Client: A tryptophan stands out in one loop of my target, a putative pre-16S rRNA nuclease from the Parcubacteria group.
The target sequence is: MKLLAIDWGEKRLGLAISQDEKWAFPWKVLEITGLTKAIEAISEIIEAEKIETLVIGLPIGLNGKDTEQTSRIREIVADLRNVLEVPVETVDERLTSEAAEKLNLESGKTKGPTDAVAAAQILETFLQQKNS
My starting nanobody, numbered sequentially, is: QVQLVESGGGLVQPGGSLRLSCAASGFTFSITLMAWFRQAPGKEREGVSWLNIELGIATYVDSVKDRFTISRHNANNTVYLQMNMLKPEDTAIYYCAALVMTFTSGPNLFHQYWGQGTQVTVSS

Predicted starting complex, target first:
Amino acid sequence: MKLLAIDWGEKRLGLAISQDEKWAFPWKVLEITGLTKAIEAISEIIEAEKIETLVIGLPIGLNGKDTEQTSRIREIVADLRNVLEVPVETVDERLTSEAAEKLNLESGKTKGPTDAVAAAQILETFLQQKNS
Amino acid sequence: QVQLVESGGGLVQPGGSLRLSCAASGFTFSITLMAWFRQAPGKEREGVSWLNIELGIATYVDSVKDRFTISRHNANNTVYLQMNMLKPEDTAIYYCAALVMTFTSGPNLFHQYWGQGTQVTVSS
């Protein structure tokens, strides 16, 4: 099953892809100019890469309660479910390794697509839950 | 002391071929993925090919599928990108990346390491 995961930020989407349900690959980052344009871009990617499931991270607060950002992402997920023909699944981001996103590279101080790595951690979390 | 060193970039005519190399050294952990990313002028850096080291499985984005081949030399921790049928839109700085995943009882942790990049220019 081919999967796409999204770290849905305010200004950027981090993207990760899996073709074998075993490993997530950080792919790229898209700039957001609006929800409609973001949904169109996601739909085009789903068609081009033959994605079968979309995975979205939910930024639930550390106390287990929804924040304002959590509520916004839940609304986006609802919109995606109404528009897209593929399943849209969610992952609780308290379970992801956000600490690894804050770690700088120890050498080679080259900017990588950090949001894409965040999306890969979301997708890895989904795959672990699915395969347990 | 982790180091990734790319080589093999250069100027080539459309339809030509180049072979990029990436030598990884100084890793104390097993590398999970080796990848090639590229950054075209005025664009964001994006992944084009990945190699899962344990499984030997290669992945490509559609725009390079059937033209690019990622492979590995076992003895040297060296990864190659054979680029055939090159087009002007393949012009970019190509970066080697190594991703190390640490398995935990919770979510997996990804650490990323990058090379300095090698220029590939496709023009007549």

Consultant: That is the target's Trp23, initially touched by all three binder CDRs. The neighboring strand, Phe25 to Lys28, meets mainly CDR2 and the framework, while CDR3 reaches the helix bearing Glu124. All structures and binding effects here come from computation, not measurement.

Client: What does L55V/Y113V do to the binder?

Consultant: Predicted affinity is lower. Leu55 in CDR2 rests against the target's Trp23, which a shorter valine may struggle to reach; Tyr113 in CDR3 has no lasting contact. The variant has no reliable binding position, so its contacts are unknown.

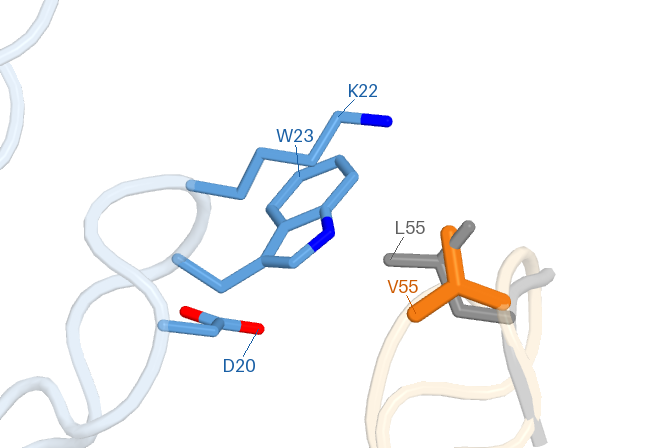
L55V overlaid on the earlier pose near Lys22 and Trp23, with the old side chain gray, the new orange and target residues blue. Here and below, any dashes link polar atoms that lie close in one sampled model; the description keeps to bonds found in a majority of the models.

Client: And I57F/L99G?

Consultant: The pair is predicted to be deleterious, again without a dependable placement. Ile57 in CDR2 only grazes the target's Asp20, but Leu99 in CDR3 sits against target Pro26. Glycine removes that side chain, plausibly leaving a gap.

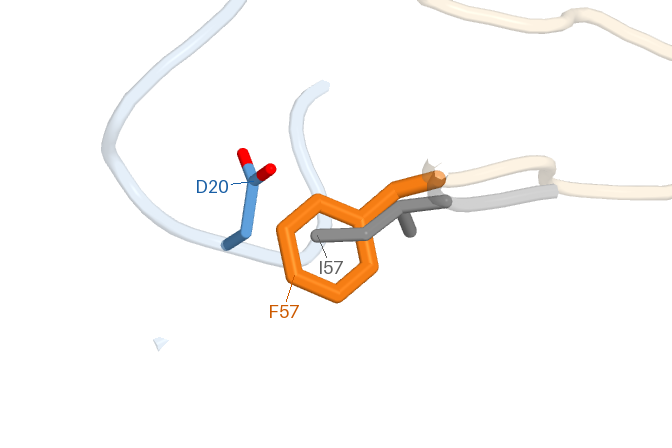
I57F overlaid on the earlier pose near target Asp20.

Client: How about W50P/N108Q?

Consultant: The modelled interaction gets weaker, and the arrangement is uncertain. Trp50 in CDR2 covers target Phe25 and Trp27 and hydrogen-bonds to the Pro26 backbone; proline can do little of that. Glutamine also lengthens CDR3's Asn108, which hydrogen-bonds to target Glu124 and Gln128.

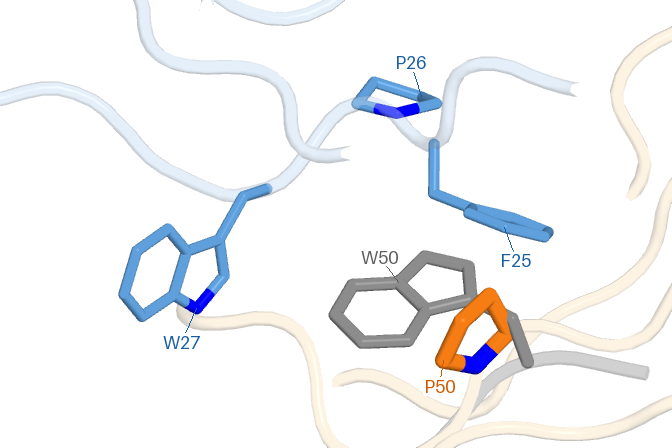
W50P overlaid on the earlier pose beside target Phe25, Pro26 and Trp27.

Client: What about P107W/Q112Y in CDR3?

Consultant: It is predicted to be roughly neutral. Tryptophan keeps the proline's contact with target Leu95 and trades Thr96 for Thr125. Tyrosine lies against target Val117, which glutamine only brushes. The added bulk brings no evident gain, and the starting design stays.

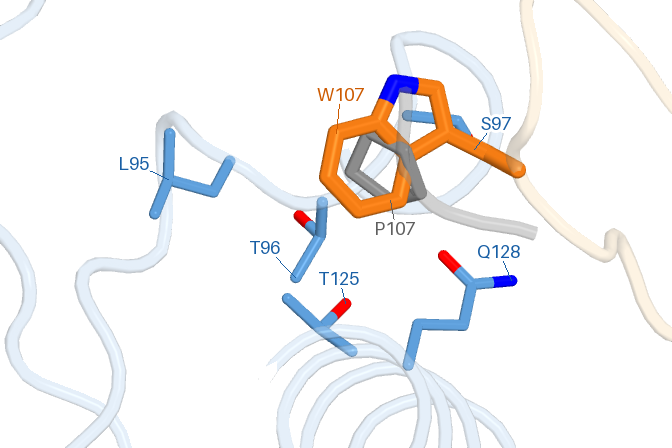
P107W near target Leu95, Thr96 and Thr125.

Client: And W50Y/L55I?

Consultant: This variant is inferior by the score, with no trustworthy pose. Tyrosine is aromatic, but may not reproduce tryptophan's fit and backbone bond along the target strand. Isoleucine also reshapes the contact with target Trp23, so either could be responsible.

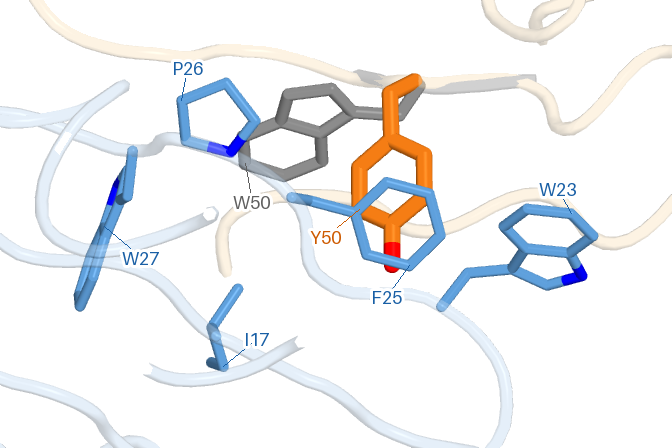
W50Y overlaid on the earlier pose near target Phe25, Pro26 and Trp27.

Client: What follows from G106A/P107S/Y113P?

Consultant: These are computed to be unfavorable, leaving the placement unresolved. Gly106 skims target Gln128, Pro107 touches target Leu95 and Thr96, and Tyr113 lacks a steady partner. Changing glycine and prolines together may distort CDR3.

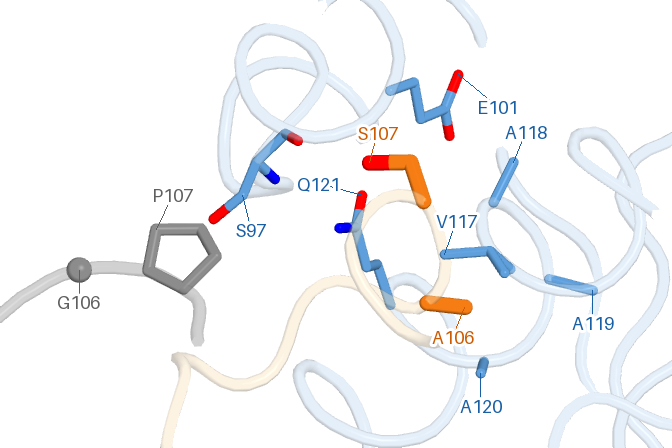
P107S and G106A overlaid on the earlier pose near target Ser97 and Gln121.

Client: And T59L/L109N?

Consultant: Predicted affinity drops, and no convincing pose emerges. Thr59 in CDR2 meets target Gln19, where leucine would remove a hydroxyl beside a polar partner. Leu109 in CDR3 only brushes target Ala100 and Gln121, so its contacts explain little.

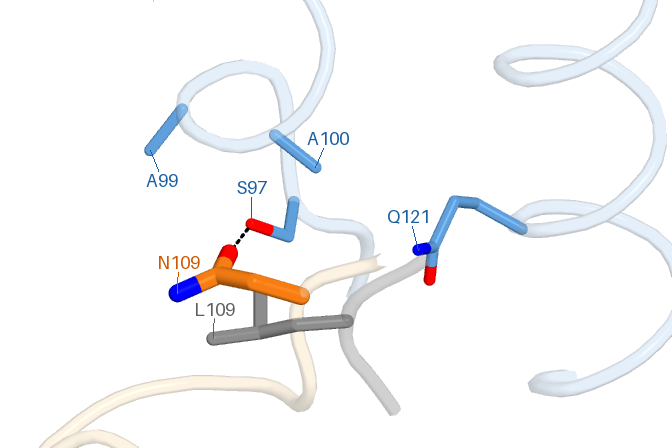
L109N near target Ala100 and Gln121.

Client: What about the charges in T32K/N108D?

Consultant: They are predicted to be deleterious, with the binder's position in doubt. Lysine replaces CDR1's compact threonine against target Trp23. Aspartate would put a negative charge beside target Glu124, probably swapping a hydrogen bond for repulsion.

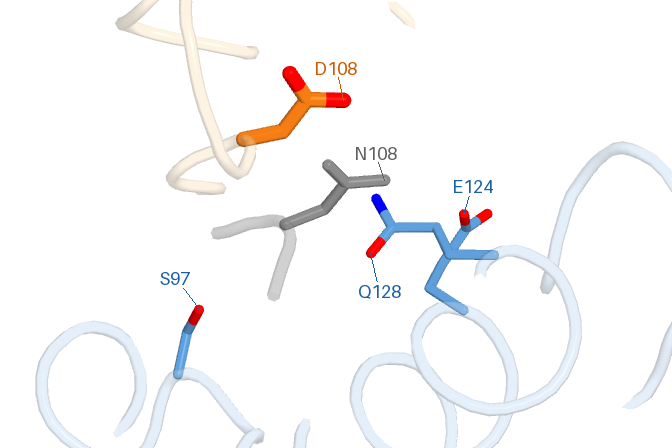
N108D overlaid on the earlier pose near target Glu124 and Gln128.

Client: And T59I/L109K?

Consultant: The modelled interaction weakens, again without a reliable arrangement. As with T59L/L109N, the binder loses a hydroxyl near target Gln19 and a hydrophobic group near target Ala100. Either loss might matter.

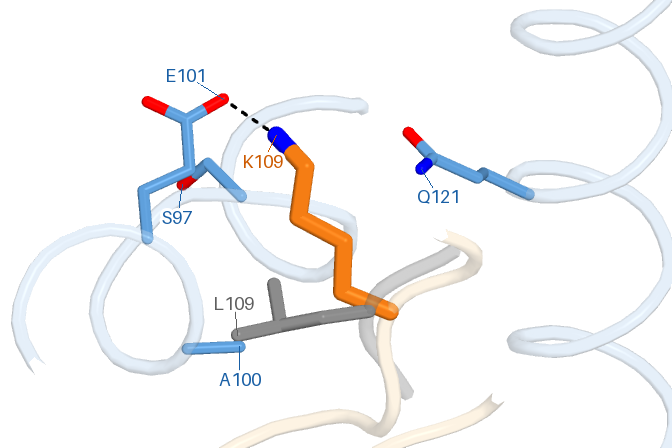
L109K near target Ala100 and Gln121.

Client: How does N52V/F103W/L109G fare?

Consultant: It is inferior by the score and cannot be placed with confidence. The binder's Asn52 in CDR2 and Phe103 in CDR3 both touch target Trp23, so their replacements may disturb the fit around that ring. Glycine also removes Leu109's light contacts.

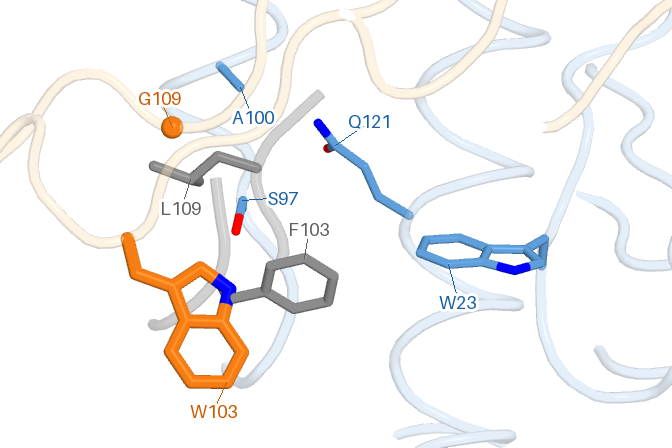
F103W and L109G overlaid on the earlier pose near target Trp23, Ala100 and Gln121.

Client: And L55D/L99I?

Consultant: The modelled interaction gets stronger, making this the best design so far. Ile99 preserves the contact with target Pro26, while Asp55 touches target Trp23 less than leucine does. Elsewhere, the binder's His111 gains a hydrogen bond to target Glu106. Aspartate may suit the nearby target Lys22, but neither mutation is tested alone.

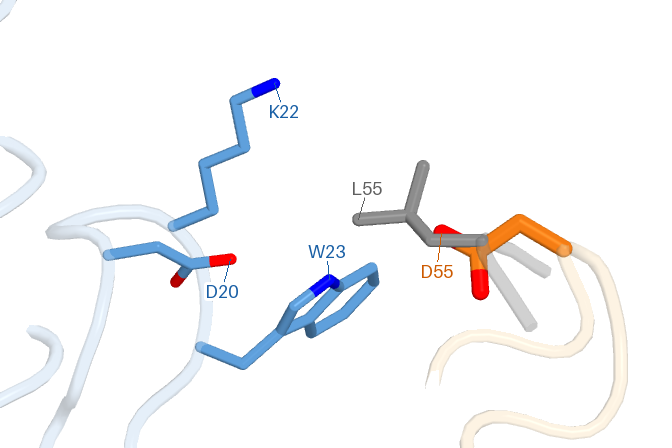
L55D near target Asp20, Lys22 and Trp23.

Client: On that background, what does W50F/N52F do?

Consultant: Predicted affinity is far lower, with no dependable pose. Trp50 now also touches target Ile17. Phenylalanine is smaller and lacks the ring NH to bond with the target's Pro26 backbone, while Phe52 may crowd target Trp23.

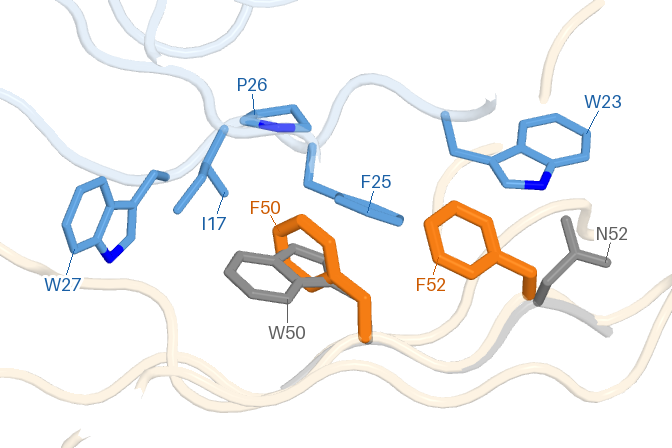
W50F and N52F overlaid on the earlier pose near target Trp23, Phe25 and Trp27.

Client: And V100T/F103L/Q112L?

Consultant: Predicted affinity is essentially unchanged, so these are not kept. In this background, binder positions 100 and 103 have no persistent contact before or after. Leu112 simply takes over glutamine's contact with target Val117.

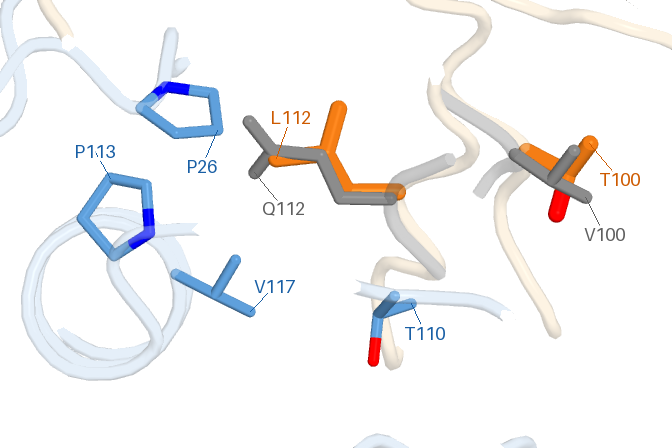
Q112L and V100T near target Pro26 and Val117.

Client: What about P107E/Q112Y?

Consultant: It is computed to be unfavorable, with an uncertain pose. Glutamate puts a charge where proline touches target Leu95. Tyr112 is tolerated against target Val117 in the earlier variant, which makes Glu107 the likelier cause, though the background differs.

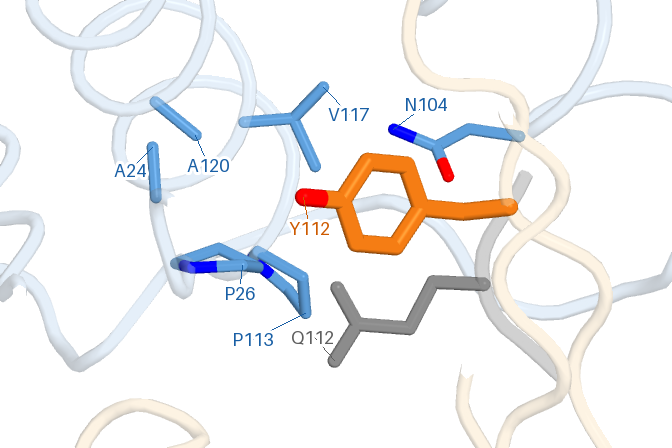
Q112Y near target Pro26 and Val117.

Client: And W50I/D55V/P107V?

Consultant: The modelled interaction gets much weaker, and no credible placement remains. Isoleucine gives up Trp50's broad ring and backbone bond, probably a major cost. The valines also remove a charge near target Trp23 and replace the proline against target Leu95.

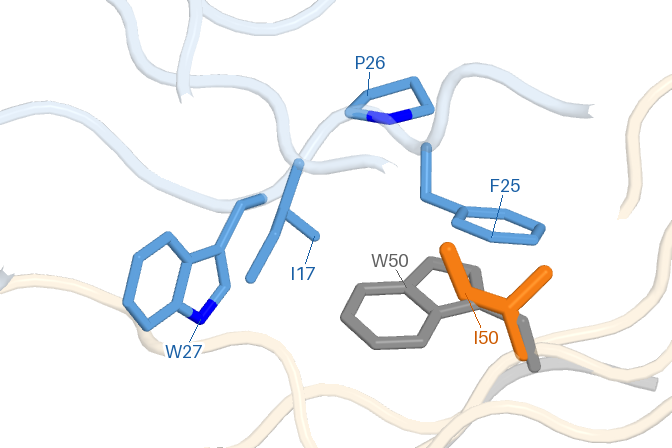
W50I overlaid on the earlier pose near target Ile17, Phe25 and Trp27.

Client: How about L33Q/I57L/N108P?

Consultant: Predicted affinity is far higher, and this becomes the best design so far. Gln33 in CDR1 keeps leucine's contact with target Phe25 and adds a hydrogen bond to the target's Ala24 backbone. Leu57, unlike isoleucine, settles against target Trp23, and Asp55 now touches and hydrogen-bonds to that residue. Pro108 stays against target Glu124 without asparagine's hydrogen bond.

The binder loses Met101's contact with Trp23 and His111's bond to Glu106. A better fit around the target loop plausibly outweighs this, but no single mutation can be credited.

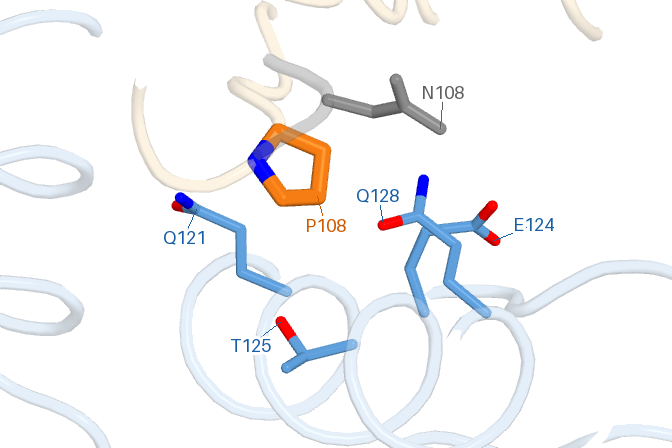
N108P near target Glu124 and Gln128.

Client: And adding P107T/Q112M?

Consultant: The pair is predicted to be beneficial and is kept. Pro107 has no steady contact by this stage, whereas threonine meets target Thr96. Methionine's long, flexible side chain retains target Val117 and also reaches Pro26. The binder's Phe110 gains a backbone hydrogen bond to target Gln121, suggesting that CDR3 seats better.

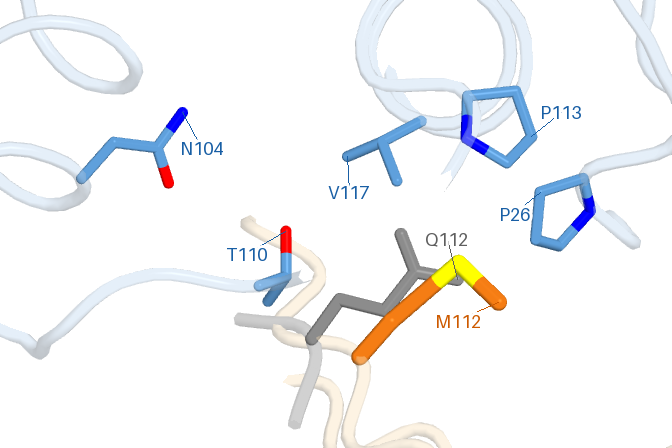
Q112M near target Pro26 and Val117.

Client: Which design is best overall?

Consultant: The one carrying L33Q/L55D/I57L/L99I/P107T/N108P/Q112M. It is far superior to the start by the score, with a confidently predicted interface.
Its sequence is: QVQLVESGGGLVQPGGSLRLSCAASGFTFSITQMAWFRQAPGKEREGVSWLNIEDGLATYVDSVKDRFTISRHNANNTVYLQMNMLKPEDTAIYYCAAIVMTFTSGTPLFHMYWGQGTQVTVSS

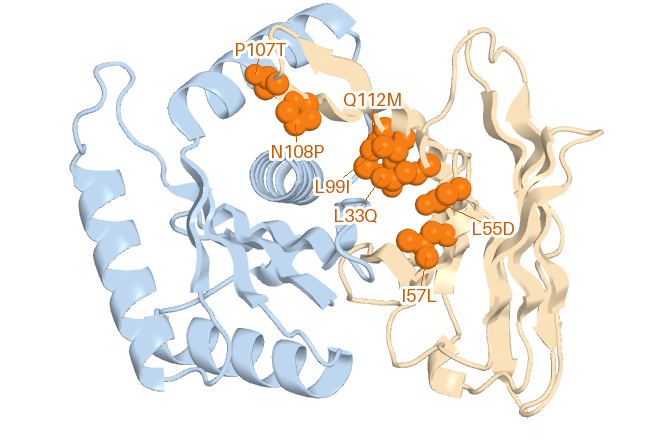
The final complex, with the target pale blue, the binder pale orange and side chains that differ from the start as orange spheres.

Client: So what does this target want from a binder?

Consultant: Along the target strand, the predictions favor binder Trp50 covering Phe25 and Trp27 and bonding to the Pro26 backbone, with Gln33 bonding to the adjacent Ala24 backbone. Around target Trp23, they favor compact Asn52, hydrophobic Leu57 and acidic Asp55, which finally forms a salt bridge with target Lys22. Binder Thr59 supplies a hydrogen bond to target Gln19.

In CDR3, they favor nonpolar Ile99 and Met112 against target Pro26, with Thr107, Pro108, Leu109 and Phe110 against the target helices. The untested framework adds Gly47's backbone pairing with target Trp27, Glu46's salt bridge to target Lys28, and Trp114 against target Pro113.

They argue against replacing the binder's Trp50, Asn52, Thr59 or Leu109, glycine at 99, and acids at 107 or 108. Each of those cautions rests on combined mutations, so individual blame remains an inference.